The target was the inhibitor of cysteine peptidase from Armatimonas.

Target sequence: MQNKPRVITEADQGKEIKLRLGETFTIQLAANPTTGYSWYLLTGPAPWTPVSRKYVTDPHKPNLTGVGGKETFTFKAESVGGGFLRLLYLRGFEEKINTDKAFQVRIVVQK

Starting minibinder sequence: MLTIEEIIKEFKKLLRYIKKNFGISDKEAKEILKNGEFFRIFFKQFLSSGLVKSSDFEEVLKELQ

Here is the predicted structure of the unmutated complex.
Amino acid sequence: MQNKPRVITEADQGKEIKLRLGETFTIQLAANPTTGYSWYLLTGPAPWTPVSRKYVTDPHKPNLTGVGGKETFTFKAESVGGGFLRLLYLRGFEEKINTDKAFQVRIVVQK
Amino acid sequence: MLTIEEIIKEFKKLLRYIKKNFGISDKEAKEILKNGEFFRIFFKQFLSSGLVKSSDFEEVLKELQ
């Protein structure tokens, strides 16, 4: 059976997500890096670890620039317990830090 | 070159944003900021561009205690 990895999006903002120990899961968030903004992970003690990060542009016409997409973070649930997964959508440009969006979910890992 | 005062002001603004949007204490906000991706990446980018010095990093860390 093909069970897809759990995918967490903006629709899950503020929710509690229950996972099994050893499960791989993703956070997919809208992003447009041509604006200089990116999602940044805020880190504390957690029962999950980062695995990878990638950005995928949305479908668009060839040669079109400035198109947005999804920033995808992959994690693995590595121990039993709970913790918050938090990200900020912001940029550091010139002398300023500009903020746009915030995202958090509570991750609970169970055997 | 940015002054240390300007850098601290920007990080204080970011801390207020974190506290408001996540509903967490000042202590918790400082902890997750200084251990997070942005803090490390921000200083790397600003050091490489000559906008800050390595000694400025230590002063910002004192503000995040």

All structures and outcomes here were computed, and none was measured.

## Candidate 1: E10W+Y17H

In the starting design, the first template, binder E10 formed a salt bridge with target K96, and Y17 hydrogen-bonded to the target backbone at D100 and K101. The change was predicted to destabilize binding. The pose shifted, and although both new rings touched target I97, they probably could not replace the lost polar anchors.

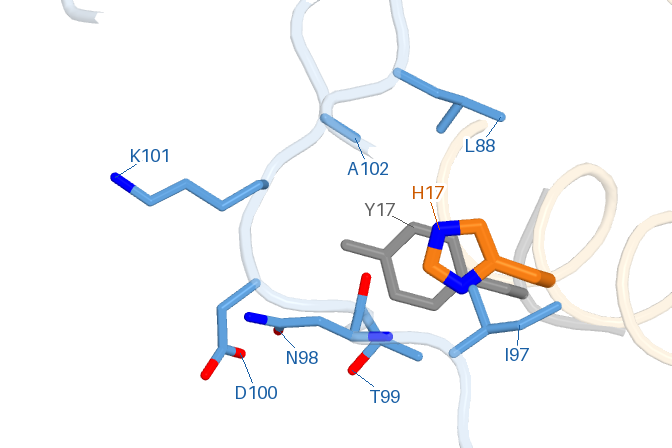
Y17H is shown near target L88, D100 and K101, with the old side chain gray, the new one orange and target residues blue. Dashes in these pictures mark polar contacts in a single prediction; the text goes by what most predictions agree on, which may be fewer bonds.

## Candidate 2: F38V+L51Y

Binder F38, in helix 3, lay against target Y40, L90 and I97, while loop residue L51 had no steady contact. Following these mutations, predicted binding was better, and the candidate became the template. V38 met target Y40, L42 and L90, and Y51 reached target E95. The smaller valine may have let binder F42 settle against target Y40 and L90.

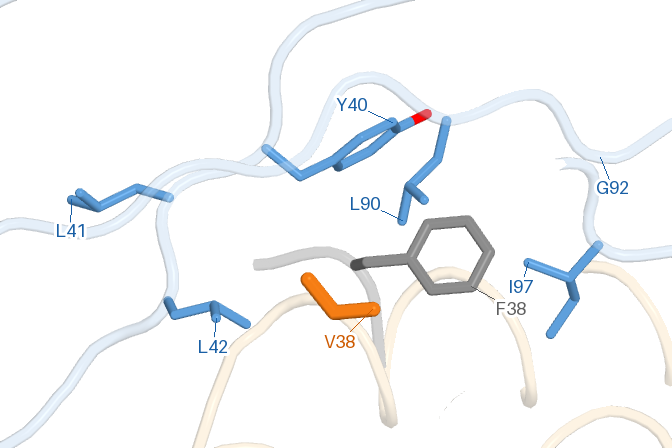
F38V is shown with target Y40, L42, L90 and I97.

## Candidate 3: F22V+Q45H

Binder F22, in helix 1, covered target L42, R86, L88 and A102 to Q104, and Q45 touched target G92. Predicted affinity was about maintained, and the template stayed. V22 contacted only target R86 and Q104, while H45 added target F93 and a hydrogen bond to the E94 backbone. Gains and losses may have cancelled.

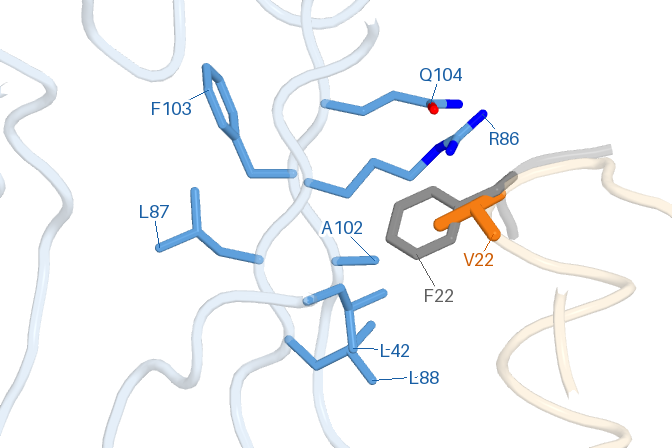
F22V is shown with target L42, R86, L88 and Q104.

## Candidate 4: N35L+F42K

Binder N35 grazed target T43, whereas F42, in helix 3, contacted target Y40, L90 to G92 and I97. With both mutations installed, the design was modelled as an inferior binder. L35 remained peripheral, and K42 kept only target G92 and I97, suggesting that lysine covered this hydrophobic patch poorly.

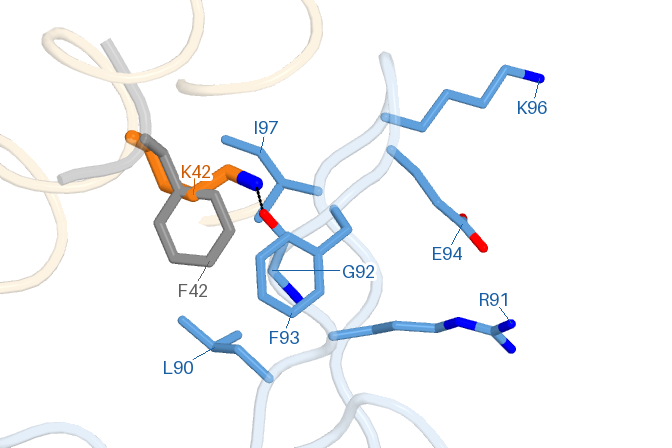
F42K is shown with target L90, G92 and I97.

## Candidate 5: F22E+F46Y

Binder F22 filled the patch around target L88, and F46 rested on target E95 and I97. Per the model, the pair probably impaired recognition. E22 formed a salt bridge with target R86 but gave up the remaining patch, and Y46 traded target I97 for a hydrogen bond to the E95 backbone. Polar gains apparently did not repay the lost packing.

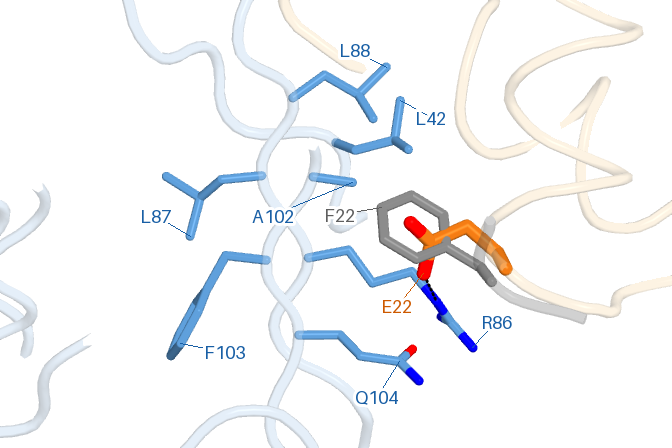
F22E is shown with target R86, L88 and F103.

## Candidate 6: I18V+E28R

Binder I18 touched target L88, and E28, in helix 2, formed a salt bridge with target R86. The computed verdict was strongly destabilizing for binding. No reliable pose emerged, so repulsion between binder R28 and target R86 remained only a plausible explanation.

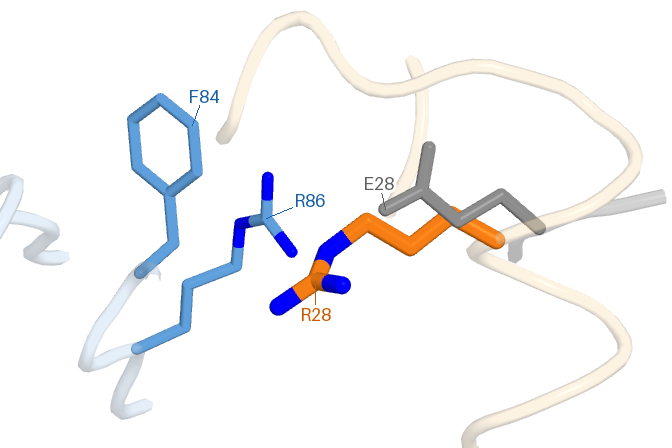
E28R, laid onto the template's pose, is shown with target F84 and R86.

## Candidate 7: L14R+E37D

Binder L14, in helix 1, sat against target L90 and I97, while E37 only brushed target T43 in this template. Following the mutations, the target was predicted to be bound far worse. The binder could not be placed with confidence, possibly because arginine brought a charge into a nonpolar contact.

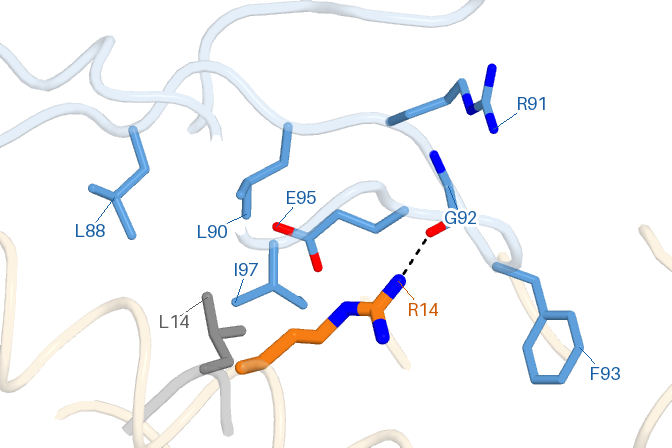
L14R is shown with target L88, L90 and I97.

## Candidate 8: K9E+I32N

Binder K9 had no stable partner, and I32, in helix 2, touched target L42. Predicted affinity improved, and both mutations entered the template. E9 made no steady contact, but N32 kept target L42 and hydrogen-bonded to R86, which binder I24 now also touched. Better engagement of that arginine may explain the gain, although neither mutation was tested alone.

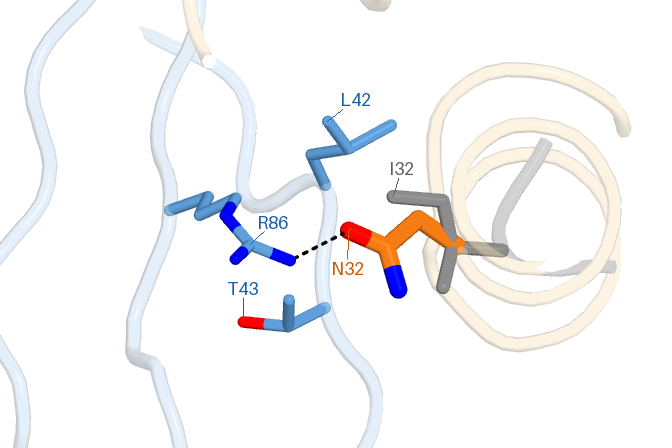
I32N is shown with target L42, T43 and R86.

## Candidate 9: E10Y+E37V

Binder E10 paired with target K96 and the I97 backbone, and E37 with target R53 and the L41 backbone. With these mutations installed, the design was predicted to be a far inferior binder. Y10 only leaned on target I97, and V37 scarcely reached target L41. Losing both salt bridges and the accompanying hydrogen bonds was the likely cause.

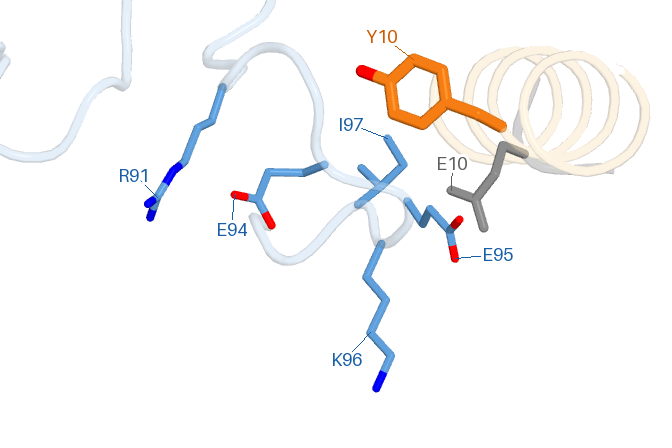
E10Y is shown with target K96 and I97.

## Candidate 10: I18V+N32M

Binder I18 contacted target L42 and L88, and N32 contacted target L42 and R86. The model indicated probably impaired recognition. V18 no longer reached target L42, and M32 kept both partners without the hydrogen bond to R86. Either loss could have been responsible.

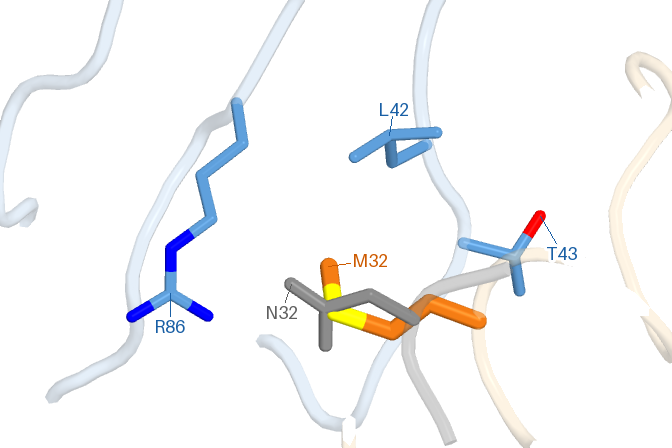
N32M is shown with target L42, T43 and R86.

## Candidate 11: E28W+E37I

Binder E28 and E37 formed salt bridges with target R86 and R53, respectively. The change was computed to be strongly destabilizing for binding. The binder adopted a different pose, with W28 on target F93 to E95 and both new residues on target I97. The two acids had presumably helped to orient it.

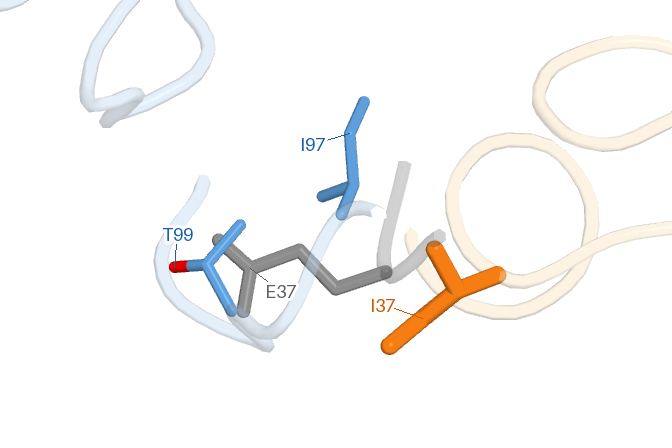
E37I is shown with target I97 and T99, the old binder laid onto the new pose.

## Candidate 12: I8V+S49K

Neither binder I8, in helix 1, nor S49, in helix 3, contacted the target consistently. Following the mutations, the target was predicted to be bound better, and this candidate became the template. V8 still had no steady contact, K49 grazed target G92 to E94, and binder Y51 gained target E94. Lysine might have complemented that acidic loop, but such light contacts did not clearly explain the gain.

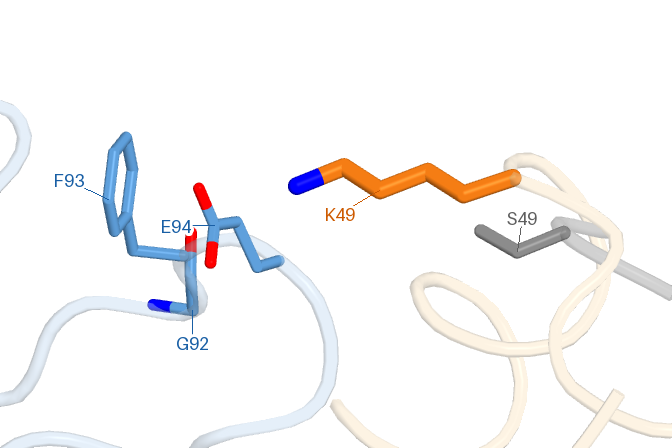
S49K is shown with target G92, F93 and E94.

## Candidate 13: F11Q+F22L

Binder F11 rested on target I97, and F22 spanned the patch around target L88. Predicted affinity worsened greatly. Q11 hardly touched its partner, and L22 lost target L42, L88 and F103. Both losses plausibly mattered, though candidate 3 showed that a smaller residue at position 22 could be tolerated in another pairing.

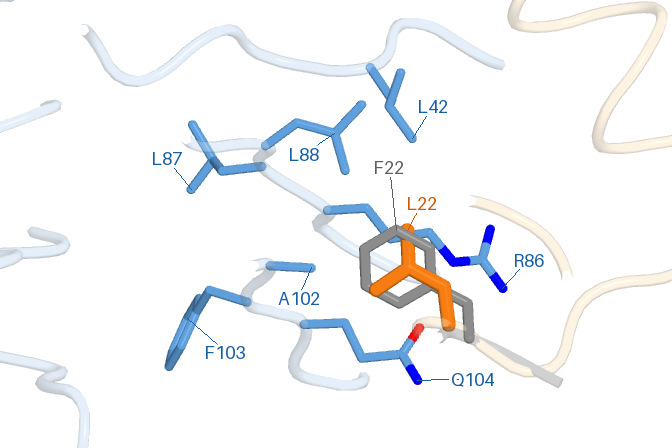
F22L is shown with target L42, R86, L88 and F103.

## Candidate 14: F42A+F46Y

Binder F42 covered target Y40, L90, G92 and I97, and F46 touched target E95 and I97. With the pair installed, the model gave an inferior binder. A42 touched only target F93, and Y46 engaged target F93 to E95. Neither reached I97, suggesting that helix 3 had lost part of its hydrophobic footing.

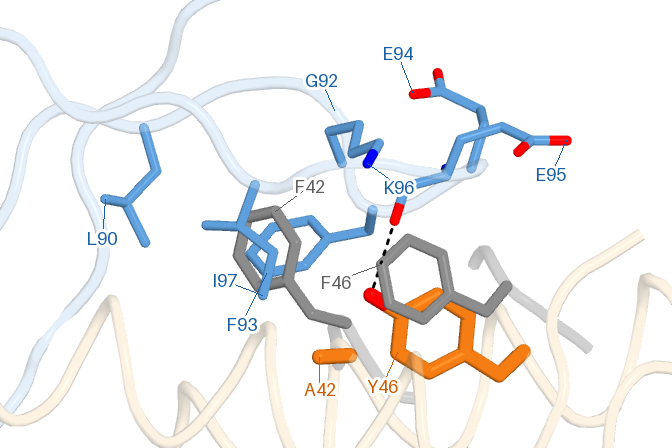
F42A+F46Y is shown with target L90, F93, E95 and I97.

## Candidate 15: E37D+F42Y

Binder E37 paired with target R53, and F42 lay across target Y40, L90, G92 and I97. Per the model, recognition was probably impaired. Y42 preserved that packing and added hydrogen bonds to the target backbone, while D37 made a backbone bond with target L41 but no salt bridge. The shorter acid may have fallen short of the arginine.

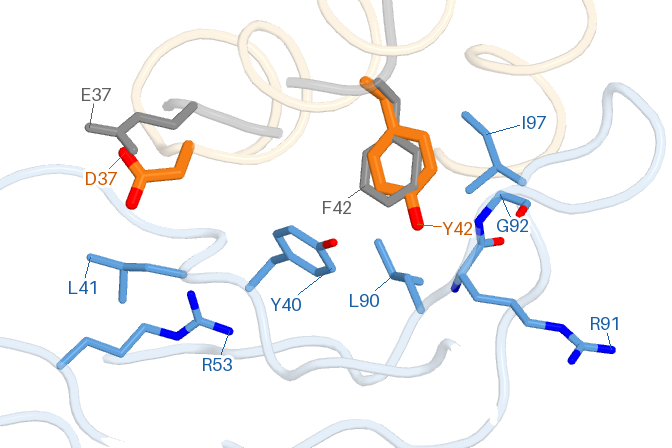
E37D+F42Y is shown with target L41, R53, L90 and G92.

## Candidate 16: N32I+V38F

These mutations restored two starting residues. Binder N32 and V38 both touched target L42, and N32 also bonded to target R86. The predicted verdict was strongly destabilizing for binding. I32 lacked the hydrogen bond, and although F38 touched more of the target, binder L14, I18 and F22 each lost a partner. The larger ring may have displaced helix 1.

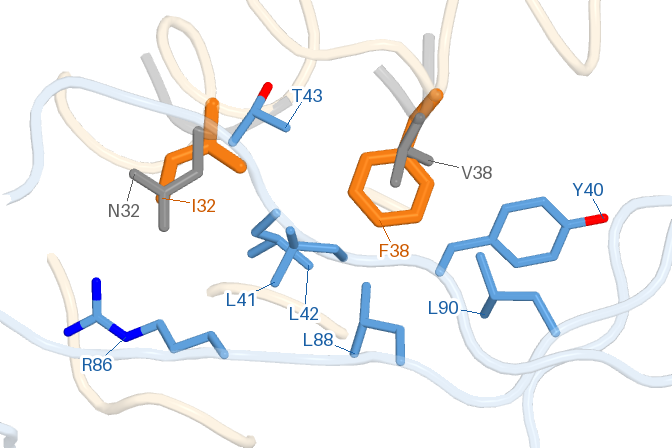
N32I+V38F is shown with target Y40, L42, R86 and L90.

## Candidate 17: E37M+F46E

Binder E37 bridged to target R53, and F46 lay on target E95 and I97. Following the mutations, modelled binding was far worse than the template's. M37 contacted target L41 without a salt bridge, and E46 merely brushed target F93. Besides losing packing, the glutamate may have been repelled by target E94 and E95.

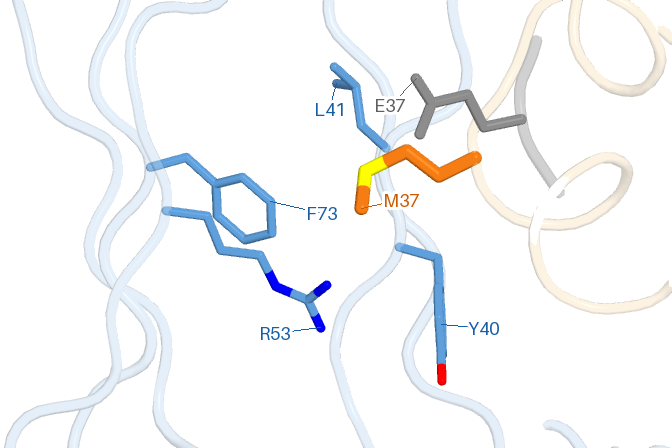
E37M is shown with target Y40, L41 and R53.

## Candidate 18: E37R+F42Y

Binder E37 again started paired with target R53, and F42 on the patch around target L90. Computed affinity worsened greatly. R37 only skimmed target L41 and L42, and Y42 bonded to the target G92 backbone but lost Y40. Candidate 15 differed only in having aspartate at position 37 and suffered less, which suggested a penalty for positive charge near target R53.

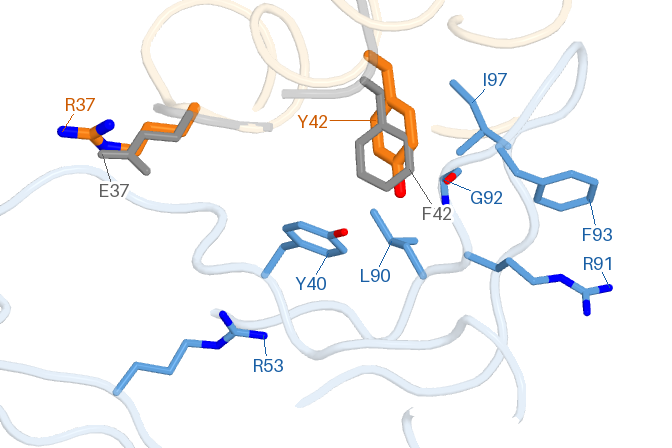
E37R+F42Y is shown with target Y40, R53, L90 and G92.

## Final design

Candidate 12 was the best overall. It carried I8V+K9E+I32N+F38V+S49K+L51Y, had a confidently modelled interface and was predicted to bind far better than the starting design.

Final sequence: MLTIEEIVEEFKKLLRYIKKNFGISDKEAKENLKNGEVFRIFFKQFLSKGYVKSSDFEEVLKELQ

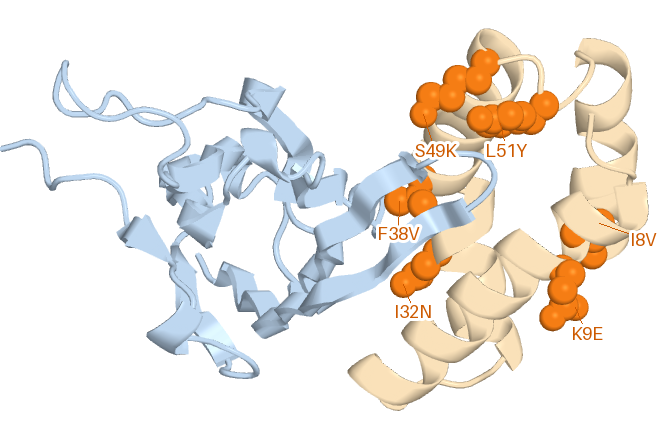
The final complex is shown with the target pale blue, the binder pale orange and side chains that differ from the start as orange spheres.

## What the predictions favored

Because mutations came in pairs, preferences at single positions were largely inferred. The predictions favored a hydrophobic center: binder F11, L14, F42 and F46 around target I97, and binder Y17, I18 and F22 around target L88. A small nonpolar residue appeared to suit binder position 38.

Around this center they favored matched polar groups: binder E10 near target K96 and the I97 backbone, binder E28 and N32 at target R86, and binder E37 at target R53. Binder K49 and Y51, beside the target's acidic loop, accompanied further gains.

The predictions disfavored candidates that removed, shortened or reversed those glutamates, put charges at binder positions 14, 22, 42 or 46, or gave up the ring at 11 or 42. Extra contacts alone did not ensure better predicted binding.